# Antibody replacements at the interface with PpsA

The target is phthiocerol synthesis polyketide synthase type I PpsA, from Cyanophyceae.

Target sequence: MNQSTHNPNAIKSYSVEEIEAWLVSQIAEQLSVQPDEIDVKEPLDSYGLDSAQAMMLANKAENFLGFSLSPMLLWHYPTIASLSKRLIEDLEGSESEIFQI

Starting antibody Fv, with its heavy chain (HC) and light chain (LC) each numbered sequentially: VH: QVQLVQSGAEVKKPGASVKVSCKASGYTLGNETINWMRQAPGQGLEWMGWIWVFFGITTYADKFQGRVTFTLDTSISTAYMELSRLRSDDTAVYYCARRDYTPSGRRTGLGIWGQGTLVTVSS VL: DVVMTQSPLSLPVTLGQPASISCRSSQSLVRFHNNNKLHWYLQKPGQSPQLLIYLASNRASGVPDRFSGSGSGTDFTLKISRVEAEDVGVYYCMQSVTLSVTFGQGTKLEIK

Folding the sequences together gives this model.
């Protein structure tokens, strides 16, 4: 809980794999298991995380990524894989919306 | 063919250090955990710890805490285990291993093992 | 740490006869998805360990169907329906339910 080795990068391009790995690390830490016990394709609630824990994970992801996240994302994207893809799309969509004006 | 290929046998004196390498062959080290075990002559398997390749996060068994260090060189797909302040009872075969996956992507147990590295500590 | 206890530690078997190895854990190995985080390995003489059974009951790729695993919670069994000469070696159970991995003491199977 005390480690900040993943300090926020002000402007950094992330891959889906990087976001997935970061989420895996947070969940594995929360559950006290090895990271390779976490399957990115399984629903988060199958790991015994309740809604409050899932919201804390979303808040940590917001701080890591540097932009606001809706708690409703977890209802629509309930796996690490689907959430990571959506987060990348949101980051790329923000860039695309800027160019659209 | 997916393999873990370890460095060759080593003979060390008490008080020295040894660094065993574990190179991924047939694939590139990626998002997996490399476990390290050892086996003293005539003894069972003993877990030493693991390193998660993606972020270099480690866990060491209590017995080895303070004497063992796991590191990575991802540019050459190689994991390392260094054990310091060697004693004669550190004589063992050292193994690296990782989980294998089914074709559907389900994780198995430790299905991919290195061939082992004999480290002999003697005066 | 989770303690893994195997029995017997020495198992002489007549060729062609069945064999059975027990593994007990100090705590339940059931975790996510109702999976038992218990795995079985065979170490043949002079070789690295090889995975036989994962998650208590699933045979690893290439493992003959004479090998089977069963059990749940804290009590697990590996069975060989007909022992062959190539089955000689030391069998280990291993748990992965926690951060720290632990192995049983090993069961040495020999042809008598």
């Amino acid at each position: 809980m005390n480690q900040s080795t993943h300090n926020p990068n002000a402007i950094k391009s992330y891959s889906v794999e990087e976001i997935e790995a970061w989420l895996v690390s947070q969940i594995a830490e929360q559950l006290s298991v090895q990271p390779d016990e976490i399957d990115v394709k399984e629903p988060l609630d199958s790991y015994g995380l309740d809604s409050a824990q899932a919201m804390m994970l979303a808040n940590k992801a917001e701080n890591f990524l540097g932009f606001s996240l809706s708690p409703m994302l977890l209802w629509h994207y309930p796996t690490i894989a689907s959430l990571s893809k959506r987060l990348i799309e949101d980051l790329e969509g923000s860039e695309s919306e800027i160019f659209q004006i | 063919q997916v393999q873990l290929v370890q460095s060759g046998a080593e003979v060390k004196k008490p008080g020295a250090s040894v660094k065993v390498s574990c190179k991924a062959s047939g694939y590139t080290l990626g998002n997996e955990t490399i476990n390290w075990m050892r086996q003293a002559p005539g003894q069972g398997l003993e877990w030493m710890g693991w390193i998660w390749v993606f972020f270099g996060i480690t866990t060491y068994a209590d017995k080895f805490q303070g004497r063992v260090t796991f590191t990575l060189d991802t540019s050459i797909s190689t994991a390392y285990m260094e054990l310091s302040r060697l004693r004669s009872d550190d004589t063992a075969v050292y193994y690296c291993a990782r989980r294998d996956y089914t074709p559907s992507g389900r994780r198995t147990g430790l299905g991919i093992w290195g061939q082992g590295t004999l480290v002999t500590v003697s005066s | 740490d989770v303690v893994m206890t195997q029995s017997p530690l020495s198992l002489p078997v007549t060729l062609g006869q069945p064999a059975s190895i027990s593994c007990r854990s100090s705590q339940s190995l059931v975790r996510f998805h109702n999976n038992n985080k218990l795995h079985w390995y065979l170490q043949k003489p002079g070789q690295s360990p090889q995975l036989l059974i994962y998650l208590a009951s699933n045979r690893a790729s290439g493992v003959p169907d004479r090998f089977s695993g069963s059990g749940s919670g804290t009590d697990f069994t590996l069975k060989i329906s007909r022992v062959e000469a190539e089955d000689v070696g030391v069998y280990y159970c291993m748990q992965s339910v926690t951060l720290s991995v632990t192995f049983g003491q090993g069961t040495k199977l020999e042809i008598k």

Every structure and outcome here comes from computational prediction rather than laboratory measurement.

## 1. HC F54W

What does a larger ring at HC position 54, in CDR-H2, do?

Result: Predicted binding is essentially unchanged, and the starting design remains the parent sequence. HC F54 rests against target E18 and A21. Tryptophan keeps both contacts and reaches target E17, while HC T33 gains a hydrogen bond to target D36, but these additions bring no evident benefit.

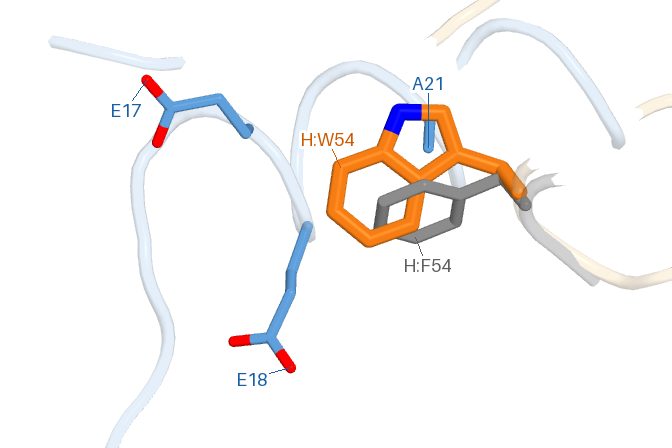
HC F54W beside target E17, E18 and A21, with the old side chain gray, the new one orange and target residues blue. Only one of the repeated predictions is pictured each time, with dashes for its possible hydrogen bonds; the text goes by what most predictions agree on, which may be fewer bonds.

## 2. HC N35T and LC F32V

How does the design fare with threonine at HC 35 in CDR-H1 and valine at LC 32 in CDR-L1?

Result: The pair is predicted to diminish binding sharply and is dropped. HC N35 only grazes target Q34, whereas LC F32 covers a hydrophobic patch of target L31, V33 and Y47. Valine may be too short to span it, but the variant has no reliable modelled pose, and neither replacement is isolated.

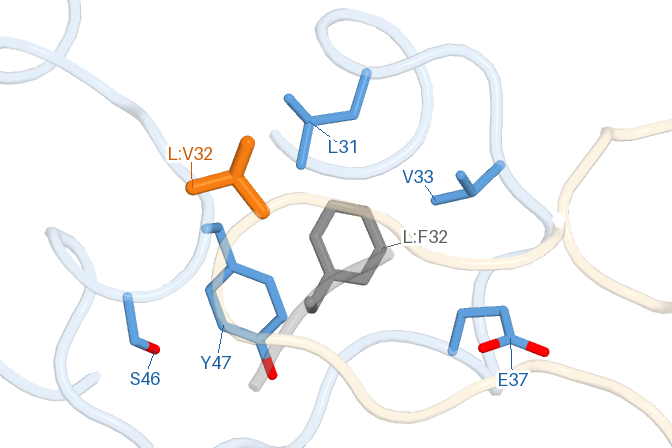
LC F32V laid onto the parent's pose, near target L31, V33 and Y47.

## 3. HC W52L and LC F32Q

What if HC W52 becomes leucine and LC F32 becomes glutamine?

Result: Binding is predicted to diminish greatly, so the parent sequence stays. HC W52, in CDR-H2, lies against target A21, V24, S25 and P35, and LC F32 against the patch around target V33. Removing both rings probably sacrifices much nonpolar contact, although the new arrangement is uncertain.

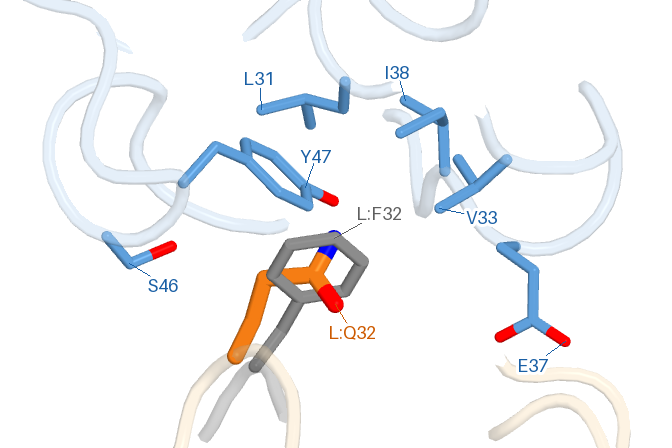
LC F32Q with target L31, V33, E37 and Y47.

## 4. HC W50K and HC F55N

What follows when two CDR-H2 aromatics give way to lysine and asparagine?

Result: These replacements are predicted to diminish binding severely, and neither is kept. In the parent, HC W50 contacts target Q34 and P35, and HC F55 meets the helical target residues A21, W22 and S25. Polar side chains may cover these surfaces poorly, but there is no dependable pose, and the two effects cannot be separated.

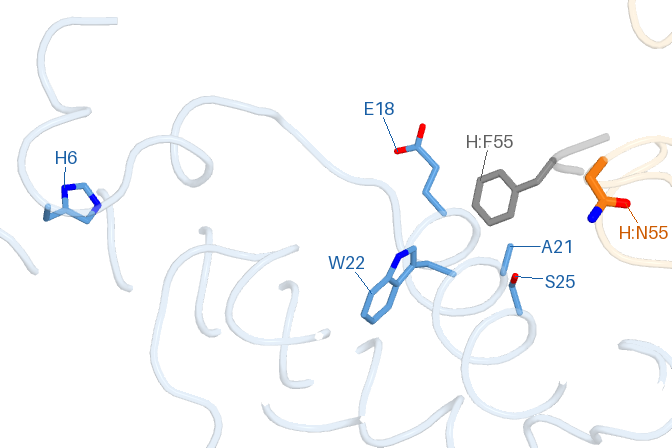
HC F55N near target A21, W22 and S25.

## 5. LC R31L and LC K37I

What is the effect of making two basic CDR-L1 residues hydrophobic?

Result: The change is predicted to diminish binding and is set aside. LC R31 hydrogen-bonds to the backbone of target L31, and LC K37 forms a salt bridge with target E37. Aliphatic side chains can do neither, which plausibly explains the decline, though the variant cannot be placed with certainty.

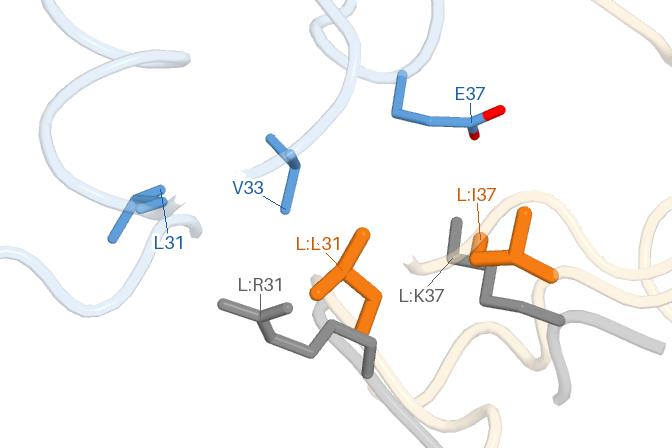
LC R31L and LC K37I with target L31, V33 and E37.

## 6. HC F54P and HC R107V

How do proline at HC 54 and valine at HC 107, in CDR-H3, affect the design?

Result: Together they are predicted to boost binding greatly, and this design becomes the parent sequence. Proline keeps the contact with target A21 and gives up E18. HC R107 touches target D36 and hydrogen-bonds to the backbone of D36 and I38, whereas valine lies against D36 and E37.

Elsewhere, HC F55 loses target S25, and LC S96 loses its hydrogen bond to target E37. The contacts alone do not explain the gain. Proline may favorably restrain its loop, but neither replacement is tested alone.

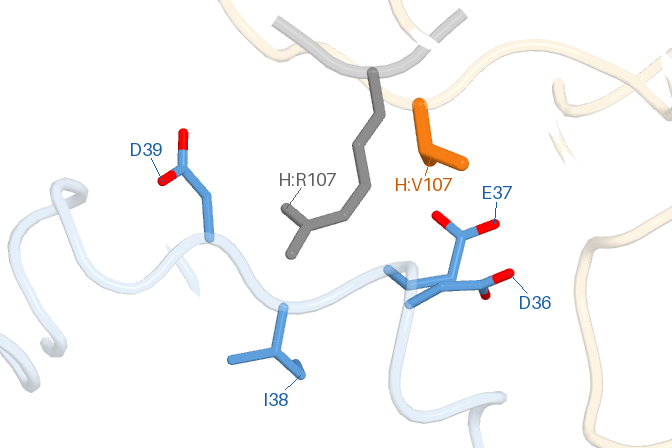
HC R107V beside target D36, E37, I38 and D39.

## 7. LC H33L

Does it matter whether LC 33, in CDR-L1, is histidine or leucine?

Result: Modelled binding holds about level, and histidine stays. In the current parent, LC H33 both touches and hydrogen-bonds to target E42. Leucine keeps only the touch, and LC L99 loses its backbone hydrogen bond with target S32. Neither bond appears decisive here.

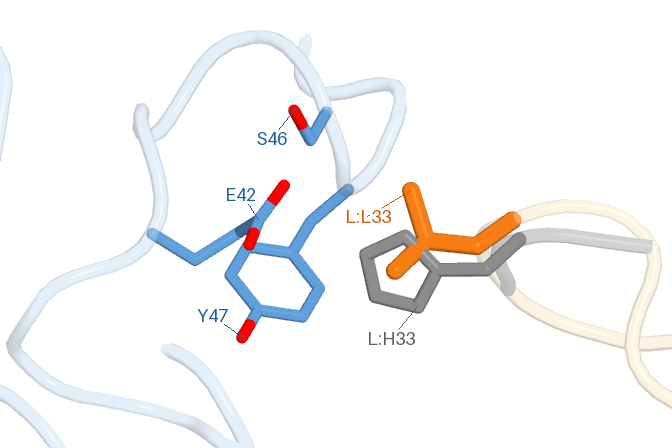
LC H33L with target E42, S46 and Y47.

## 8. HC V107R and LC L99S

What happens when arginine returns to HC 107 and serine enters CDR-L3 at LC 99?

Result: Little change in binding is predicted, and the parent sequence stands. Arginine regains a hydrogen bond to the backbone of target D36 but lacks valine's contact with E37. Serine keeps the backbone bond with target S32 and the contact with V33, while losing leucine's packing against S32. HC N35 gains a hydrogen bond to target Q34.

This hints that HC P54 matters more than HC V107 in design 6, unless serine is offsetting a cost of arginine.

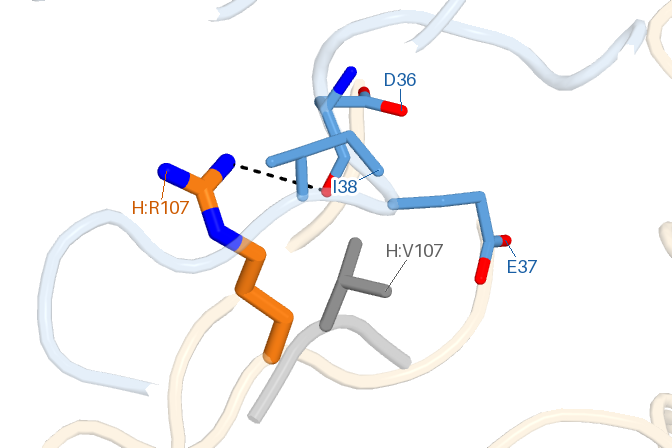
HC V107R near target D36, E37 and I38.

## 9. LC F32L

How does leucine compare with phenylalanine at LC 32?

Result: Leucine is predicted to diminish binding and is not retained. It keeps target V33 and picks up E37, but loses L31 and Y47. Hydrophobicity alone seems insufficient: this patch apparently favors a broad ring that can span it.

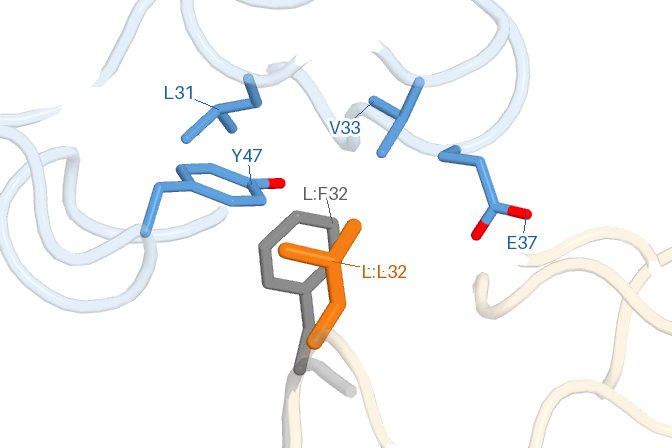
LC F32L with target L31, V33, E37 and Y47.

## 10. HC T33H and HC P54W

What do histidine at HC 33, in CDR-H1, and tryptophan at HC 54 do together?

Result: They are predicted to diminish binding steeply, and both are discarded. HC T33 sits against target D36 and HC P54 against target A21, but no trustworthy pose emerges for the variant. Tryptophan matches phenylalanine in design 1, so the cost may come from losing proline, from crowding by histidine, or from both.

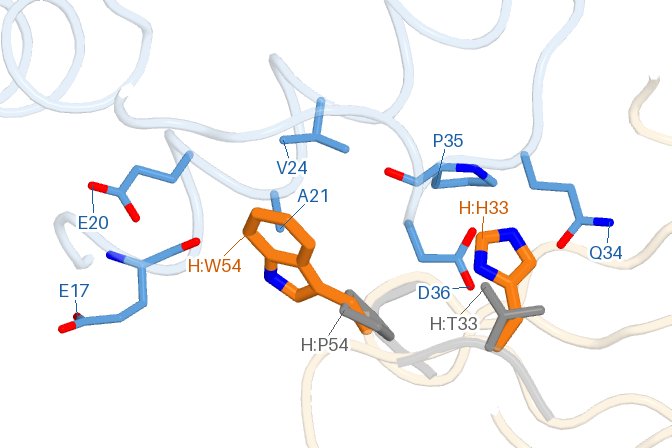
HC T33H and HC P54W laid onto the parent's pose, near target A21, P35 and D36.

## 11. LC V101K

What does a lysine at LC 101, in CDR-L3, change?

Result: Predicted binding diminishes sharply, so valine stays. Valine only brushes target Q34, while lysine hydrogen-bonds to it. HC N31 gains contacts with target E17 and A21, and HC W52 trades packing for a hydrogen bond at target S25.

However, HC R99 loses its salt bridge to target E37, and HC V107 loses target D36. The long, charged side chain may shift the interface at a cost that the new bonds cannot repay.

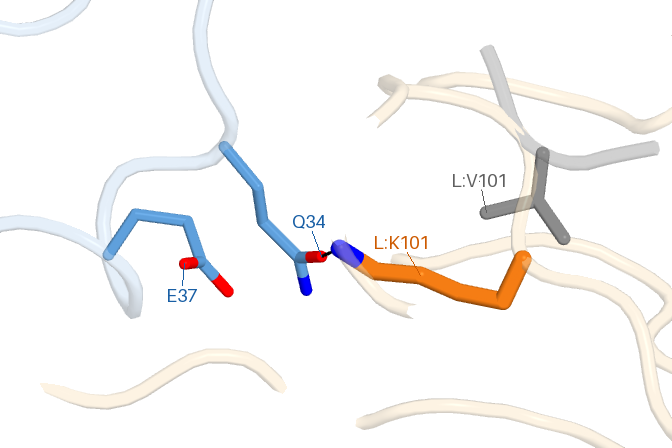
LC V101K beside target Q34 and E37.

## 12. HC F55G and LC H33N

How does the design respond to glycine at HC 55 and asparagine at LC 33?

Result: Binding is predicted to stay about the same, and the parent sequence is kept. Glycine gives up target A21 and W22, and HC P54 also leaves A21. Asparagine lacks histidine's hydrogen bond and only skims target E42 and S46. Both original side chains seem dispensable, although opposing effects could cancel.

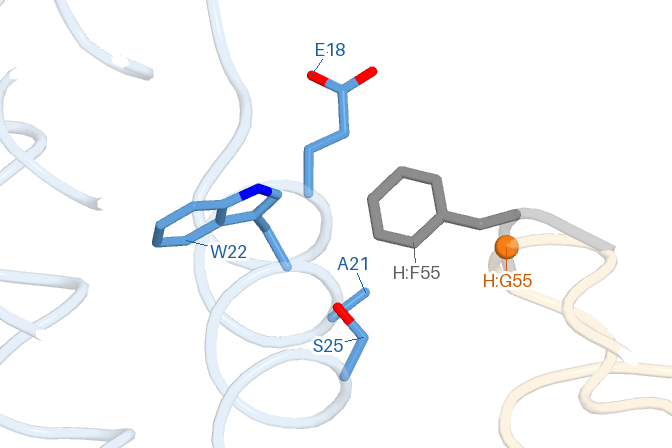
HC F55G with target E18, A21, W22 and S25.

## 13. HC R99N

What if the CDR-H3 arginine at HC 99 becomes asparagine?

Result: This replacement is predicted to diminish binding greatly and is not adopted. Arginine forms salt bridges with target D36 and E37, whereas the shorter, neutral asparagine only hydrogen-bonds to D36. HC T33 and HC Y101 gain hydrogen bonds to target D36 without making up the loss, suggesting that this acidic pair needs a positive partner.

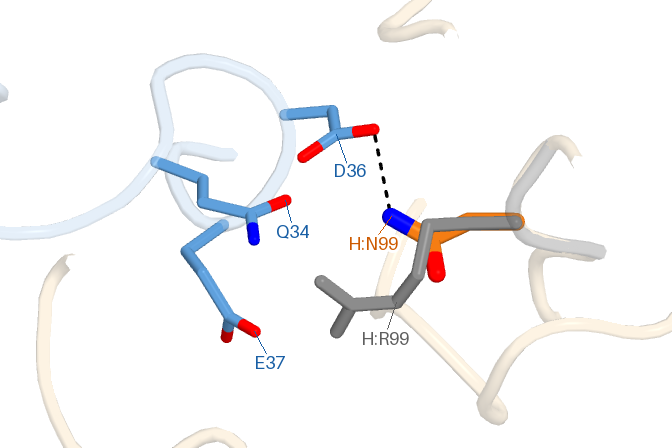
HC R99N near target Q34, D36 and E37.

## 14. HC F55L

What comes of exchanging the ring at HC 55 for leucine?

Result: Leucine is predicted to boost binding and enters the parent sequence. It keeps target A21 but releases W22. HC P54 also loses target A21, while HC R99 gains packing against target E37. A smaller hydrophobic residue may let the antibody settle better against the acidic pair, though the local contacts do not establish this.

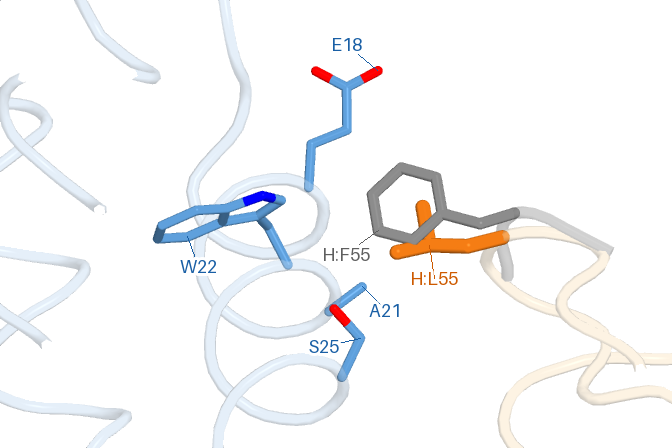
HC F55L beside target E18, A21, W22 and S25.

## 15. LC F32W and LC L99S

How does tryptophan at LC 32 fare alongside serine at LC 99?

Result: The combination is predicted to boost binding, and both replacements are carried forward. Tryptophan keeps target L31, V33 and Y47 and adds E37. Serine retains target V33 and the backbone bond with S32, and trades packing against S32 for contact and a backbone hydrogen bond with Q34.

Meanwhile, HC T33 switches from hydrogen bonding to packing at target D36, and HC R99 loses a hydrogen bond to target Q34. The wider ring and the closer fit to the target loop could each contribute.

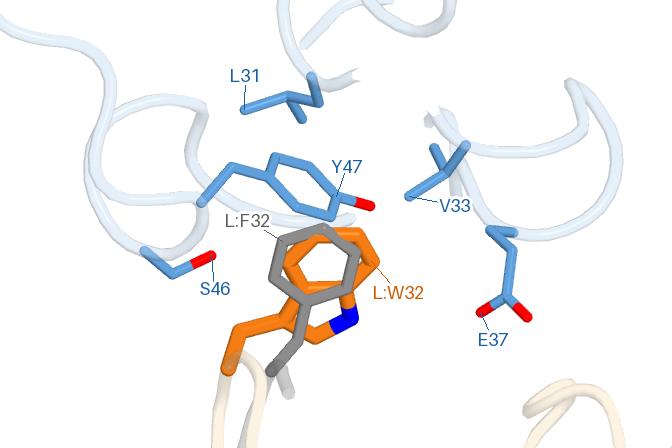
LC F32W with target L31, V33, E37 and Y47.

## 16. HC R99Q and LC W32M

What happens with glutamine at HC 99 and methionine at LC 32?

Result: Binding is predicted to diminish severely, leaving the parent sequence in place. Glutamine touches target D36 but forms no salt bridges. Methionine keeps target E37 and Y47 while losing L31 and V33. LC S99 also loses target Q34, though HC T33 regains its hydrogen bond to target D36. Designs 9 and 13 suggest that both the missing ring and the missing charge matter.

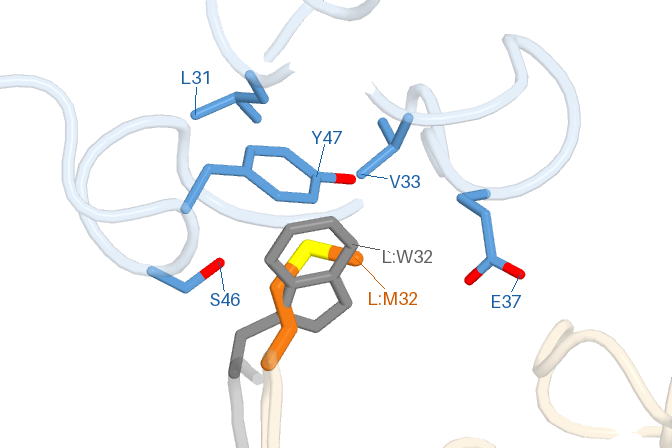
LC W32M near target L31, V33, E37 and Y47.

## What this target wants from a binder

Design 15 ranks best overall, with predicted binding far above the start. It carries HC F54P, F55L and R107V, with LC F32W and L99S.

Its sequence: VH: QVQLVQSGAEVKKPGASVKVSCKASGYTLGNETINWMRQAPGQGLEWMGWIWVPLGITTYADKFQGRVTFTLDTSISTAYMELSRLRSDDTAVYYCARRDYTPSGRVTGLGIWGQGTLVTVSS VL: DVVMTQSPLSLPVTLGQPASISCRSSQSLVRWHNNNKLHWYLQKPGQSPQLLIYLASNRASGVPDRFSGSGSGTDFTLKISRVEAEDVGVYYCMQSVTSSVTFGQGTKLEIK

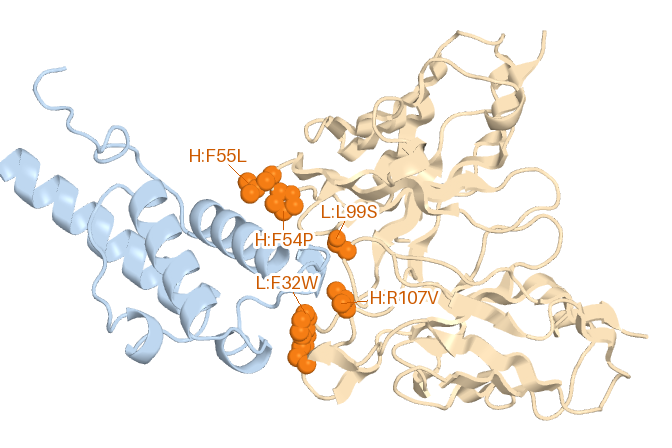
The whole final complex, with the target pale blue, the binder pale orange and side chains that differ from the start as orange spheres.

The predictions favor positive charge facing target D36 and E37, above all arginine at HC 99, and a broad aromatic at LC 32 across target L31, V33 and Y47. They also support keeping HC W50 and W52 around target P35, and the basic LC R31 and K37, although that evidence comes only from paired replacements.

Near the target helix bearing A21, leucine is preferred to phenylalanine at HC 55. HC P54, HC V107 and LC S99 belong to favored combinations, with their individual shares unresolved, while LC 33 tolerates some variation.

The predictions argue against neutralizing HC 99, removing the ring at LC 32, placing lysine at LC 101, or enlarging HC 33 and 54 together. Extra hydrogen bonds appear to be a poor exchange for the salt bridges to the target's acidic pair.